User: The target is a CopG family transcriptional regulator from the Terrabacteria group.

Target sequence: MNSKKRVFLTIYYALLTTHEQRRVNVDFPIWVIEALDKEAARIGVTRQSIIKVWIAERLEQHKPAA

Starting binder: GPSLAEIRAELYRLMVRAVAGMARVLYAESPSEAAARERAKRLAYSYLDMIERILRAYPHEDFSTARQVVRGGRIVLSD

The predicted pose of the binder on its target:
Amino acid sequence: MNSKKRVFLTIYYALLTTHEQRRVNVDFPIWVIEALDKEAARIGVTRQSIIKVWIAERLEQHKPAA
Amino acid sequence: GPSLAEIRAELYRLMVRAVAGMARVLYAESPSEAAARERAKRLAYSYLDMIERILRAYPHEDFSTARQVVRGGRIVLSD
């Protein structure tokens, strides 16, 4: 299961990066950064990849009806 | 025939649909979602097949993301 999730996140990251991107800066509480690093290491991806993918997934789940 | 831009747009649309199906397969959380999960799996495979047909029609085009989606998607969907 973990390896399939890693493959999926790699695919999804590649798909997200086919579009034009802009750099933005955001600050996270330290506990958030540490949790992201732990999860990224567990799956075998970068922190940046997991941040981008999770935000994109959340936005797809919350598309407004109007 | 279709322009390269049109082919890239079609590949993008198919990839999004395949990835959505993969997510449902990986993240279905309850037994009550089993039928929906199986439908998502069948749909994701059909989208991968459509992508693959396009890739075979243009074997000299790079289309690296689409090739990655097909190869990786079959791994993700496999039992």

All structures and binding effects here are computed, with nothing measured experimentally.

Give me a call on Q68→R in the binder: keep, cut, or indifferent?

Reply: Cut; predicted binding worsens sharply. Q68, on binder helix 3, only grazes target T10, I11 and A14, yet with arginine the binder has no reliable placement. A long, charged side chain may fit poorly beside this largely nonpolar patch.

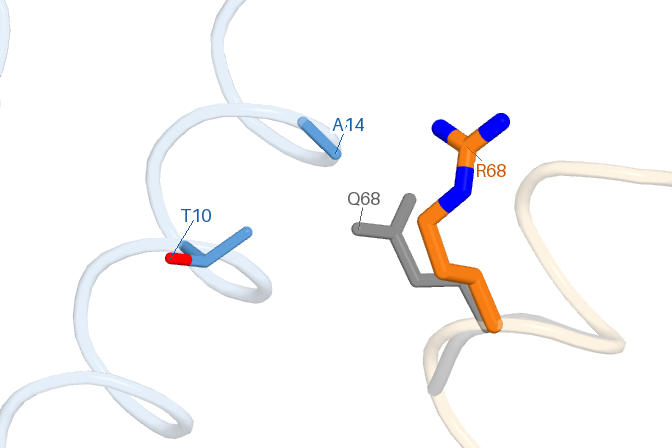
Q68→R overlaid on the earlier pose near target T10 and A14, with the old side chain gray, the new one orange and target residues blue. The close-ups each come from a single predicted structure, whose polar contacts are dashed; the text goes by what most predictions agree on, which may be fewer bonds.

User: Does Y27→D + V76→I compromise recognition of the target?

Reply: No, predicted recognition improves, and this design becomes the template for further replacements. On binder helix 1, Y27 rests against target K5 and F8, whereas D27 makes no lasting contact. On helix 3, I76 keeps valine's contacts with target V7 and F8 and adds a backbone hydrogen bond to target K4. Isoleucine may seat this segment better, but neither replacement is tested alone.

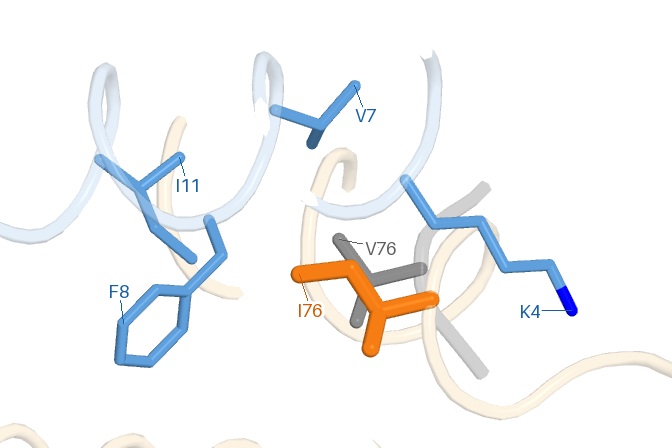
V76→I with target K4, V7, F8 and I11.

User: Is the Y12→Q + I75→A variant predicted to be the better binder here?

Reply: No, predicted far worse, with no dependable bound arrangement. Binder Y12, on helix 1, lies against target L15 and H19, while I75, on helix 3, just brushes target K4 and V7. Losing the aromatic ring is a plausible cause, though alanine may contribute.

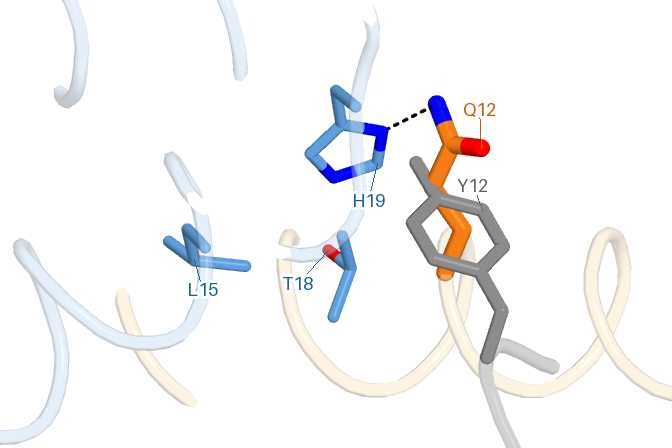
Y12→Q with target L15, T18 and H19.

User: Keep, cut, or indifferent on Q68→M + I76→Y?

Reply: Cut; expected binding falls steeply, and the docking becomes uncertain. Methionine removes binder Q68's polar amide, and tyrosine may be too bulky where I76 meets target V7 and F8. Either could be responsible.

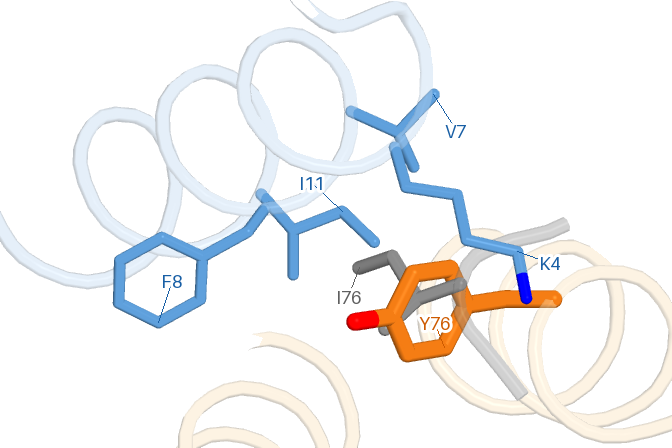
I76→Y with target K4, V7, F8 and I11.

User: Does I75→M + I76→F compromise recognition?

Reply: Yes, modelled recognition suffers. Binder M75 only skims target V7. F76 touches target K4 and F8 but loses isoleucine's contact with V7, and the backbone hydrogen bonds from binder positions 76 and 78 to target K4 disappear. The ring may displace this segment, outweighing new contacts of binder V19 with target L15 and binder V69 with target I11.

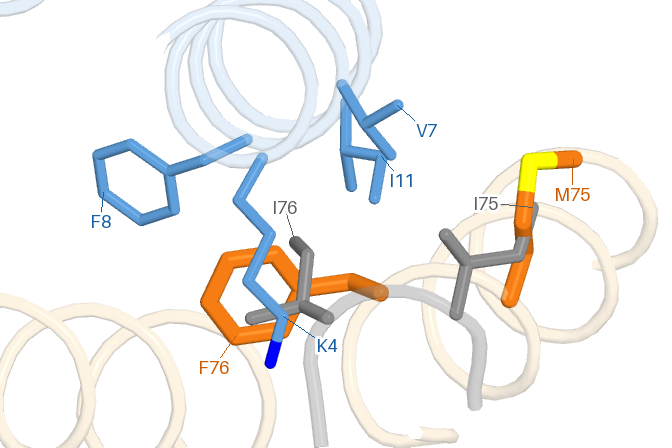
I75→M + I76→F with target K4, V7, F8 and I11.

User: Is V16→Y predicted to bind better?

Reply: Yes, predicted better, and it becomes the template. Valine, on binder helix 1, hardly reaches target L15 and E60. Tyrosine lies against target Y12, L15, L16 and H19 and hydrogen-bonds to H19, suggesting that it fills unused space while finding a polar partner. Binder Y12 also gains packing and a hydrogen bond with target T18, and binder V19 meets target L15, although binder T65 leaves target A14.

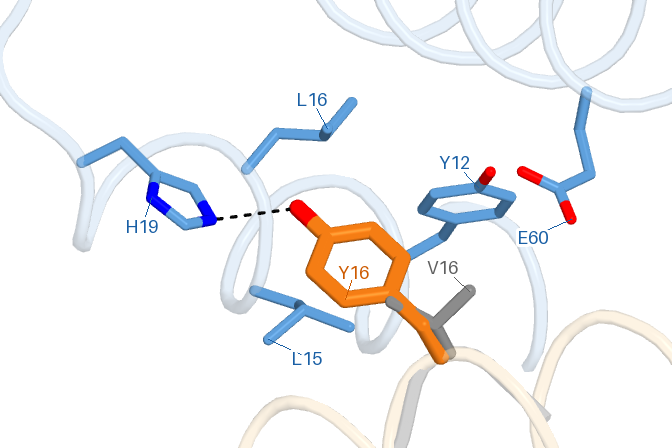
V16→Y with target Y12, L15, L16, H19 and E60.

User: Give me a call on M15→Q: keep, cut, or indifferent?

Reply: Cut; predicted binding is much weaker, with no well-defined complex. M15, on binder helix 1, covers target L15. Glutamine is similar in length, but its polar amide probably makes a poor partner for leucine.

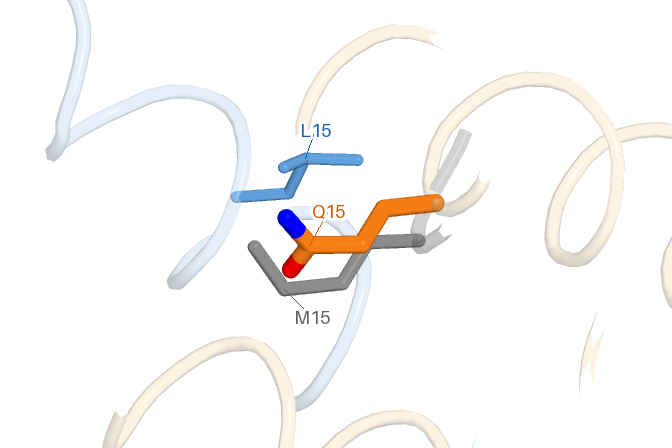
M15→Q with target L15.

User: Does V19→A + D79→L compromise recognition?

Reply: Yes, severely in the prediction, which cannot place the binder reliably. V19, on binder helix 1, contacts target Y12 and L15, so alanine may leave a hollow. D79, in the binder's tail, lightly touches target K4, and leucine removes a possible charge attraction. The two effects cannot be separated.

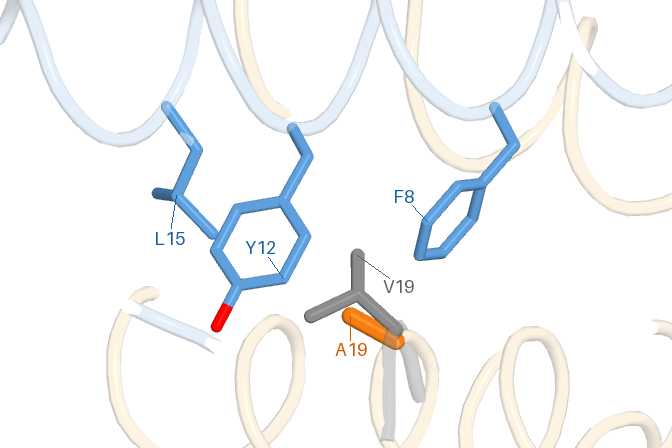
V19→A overlaid on the earlier pose, with target F8, Y12 and L15.

User: Is I76→Q predicted to be the better binder?

Reply: No, predicted far worse, without a convincing docked position. Binder I76 sits against target V7 and F8. Glutamine could in principle make the same backbone bond to target K4, so the likely problem is a polar side chain on that hydrophobic patch.

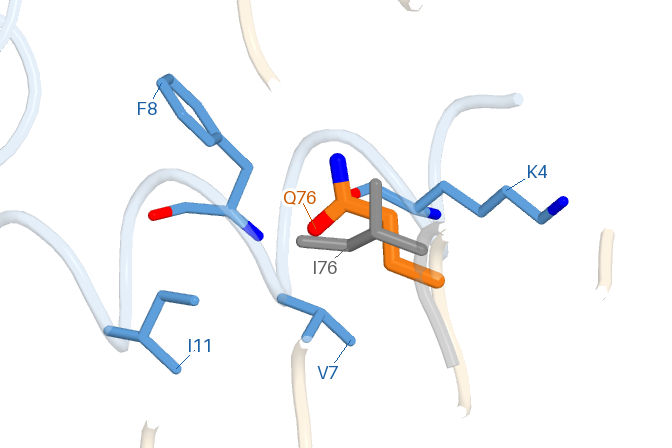
I76→Q overlaid on the earlier pose, with target K4, V7, F8 and I11.

User: What is the call on E29→Q: keep, cut, or indifferent?

Reply: Indifferent; computed binding is about level, so the template retains E29. This binder loop residue trades a faint contact with target K5 for packing against target M1. Its negative charge appears dispensable here.

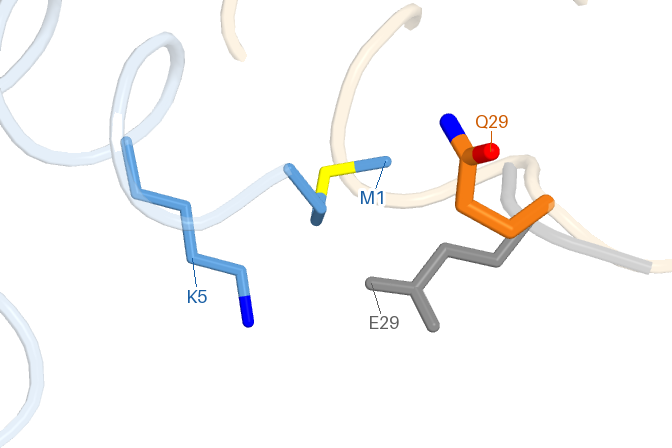
E29→Q with target M1 and K5.

User: Does Q68→I compromise recognition?

Reply: Yes, predicted recognition drops greatly, and no trustworthy binding mode emerges. Binder Q68's light contacts with target T10, I11 and A14 do not explain so large an effect. Isoleucine's branched shape may suit this helical site poorly.

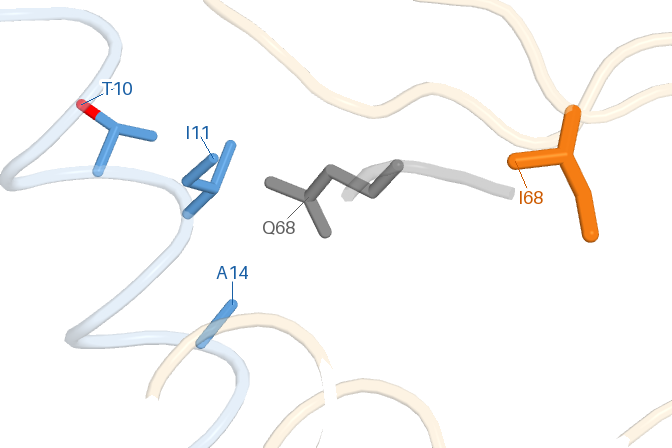
Q68→I overlaid on the earlier pose, with target T10, I11 and A14.

User: Is A23→E expected to bind better?

Reply: No, predicted much worse, with the binder's position unresolved. A23, on binder helix 1, tucks against target F8. Glutamate probably crowds that ring and buries a charge where a methyl group fits.

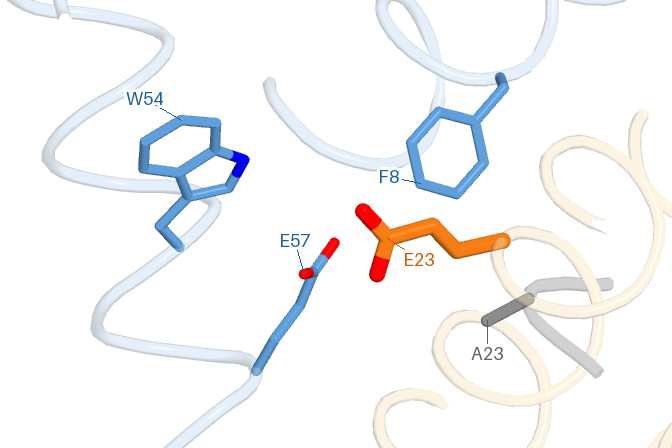
A23→E with target F8, W54 and E57.

User: Keep, cut, or indifferent on V19→M?

Reply: Keep; predicted binding improves, making this the template. Binder V19 contacts target Y12 and L15, whereas methionine reaches target F8, I11 and Y12. Its flexible nonpolar chain seems to fit better among them. Binder Y16 gains packing with target E60 and loses it with H19, though that hydrogen bond stays, and binder M22 loses contact with target I11.

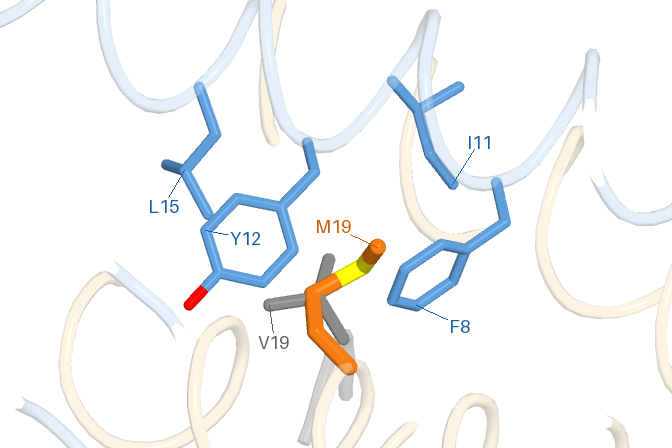
V19→M with target F8, I11, Y12 and L15.

User: Does Y16→V + L43→E compromise recognition?

Reply: Yes, computed recognition worsens. Binder V16 retains only target E60, giving up target Y12, L15, L16 and the hydrogen bond to H19. Binder Y12 also loses its hydrogen bond to target T18. Position 43, on binder helix 2, has no persistent target contact either way, so tyrosine's loss is the likelier cause, though E43 could affect the fold.

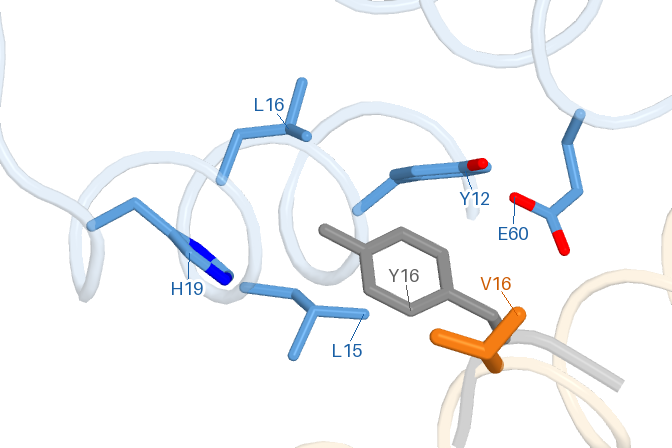
Y16→V with target Y12, L15, L16, H19 and E60.

User: Is Y16→F + V69→L predicted to be the better binder?

Reply: No, predicted far worse. Binder F16 still meets target Y12, L15 and L16, but lacks the hydrogen bond to H19 and the contact with E60. On binder helix 3, L69 engages target I11 more than valine does. Binder Y12 gains a hydrogen bond to target H19, and binder T65 reaches target A14. The missing hydroxyl may matter, but the design with V16 suffers less, so L69 may share the blame.

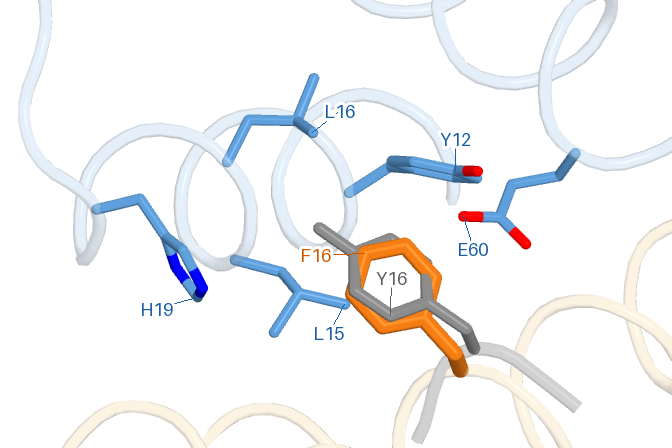
Y16→F with target Y12, L15, L16, H19 and E60.

User: Give me a call on Q68→I + I76→M: keep, cut, or indifferent?

Reply: Cut; modelled binding deteriorates badly, leaving the complex ill-defined. In this template, binder Q68 rests on target I11, and binder I76 on target V7 and F8. Q68→I is already very damaging alone in an earlier template, so methionine's effect is unclear.

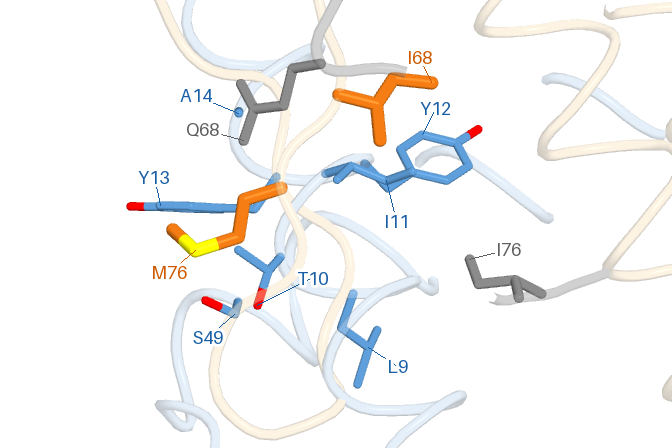
Q68→I + I76→M overlaid on the earlier pose, with target residues including T10, I11 and A14.

User: Does T65→N compromise recognition?

Reply: No, predicted recognition is essentially unaffected, and the template retains T65. Threonine, on binder helix 3, leans on target L15 and T18, while asparagine merely brushes them. Close packing here apparently adds little.

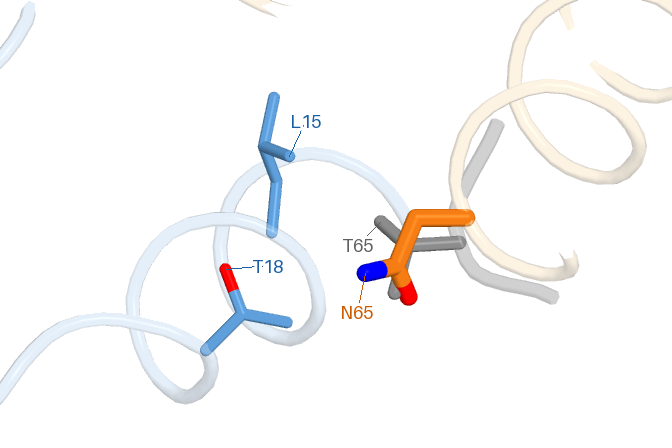
T65→N with target L15 and T18.

User: Which design is best overall, and what does this target want?

Reply: The best carries V16→Y + V19→M + Y27→D + V76→I. It is predicted to bind far better than the start, with a confidently modelled interface.

Final binder: GPSLAEIRAELYRLMYRAMAGMARVLDAESPSEAAARERAKRLAYSYLDMIERILRAYPHEDFSTARQVVRGGRIILSD

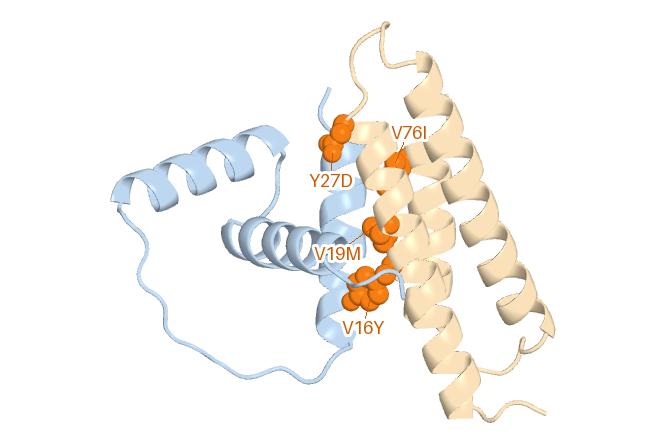
The whole final complex, with the target pale blue, the binder pale orange and side chains that differ from the start as orange spheres.

The predictions favor nonpolar coverage of the target's helical face at V7, F8, I11, Y12 and L15. On binder helix 1, that means M15 against target L15, a long hydrophobic side chain at 19, and a small A23 joining M22 and L26 around target F8. Binder tyrosines 12 and 16 add ring packing and hydrogen bonds to target T18 and H19, respectively.

On binder helix 3, the predictions favor glutamine at 68 and isoleucine at 76, with the backbones of I76 and nearby S78 bonding to target K4. Binder positions 29 and 65 tolerate the polar replacements tried, although E29 forms a salt bridge with target K5 in the final model. The predictions argue against glutamine at binder positions 15 or 76, glutamate at 23, and arginine or isoleucine at 68. Paired replacements suggest, less firmly, avoiding aromatic rings at 76, alanine at 19, and the loss of either interface tyrosine.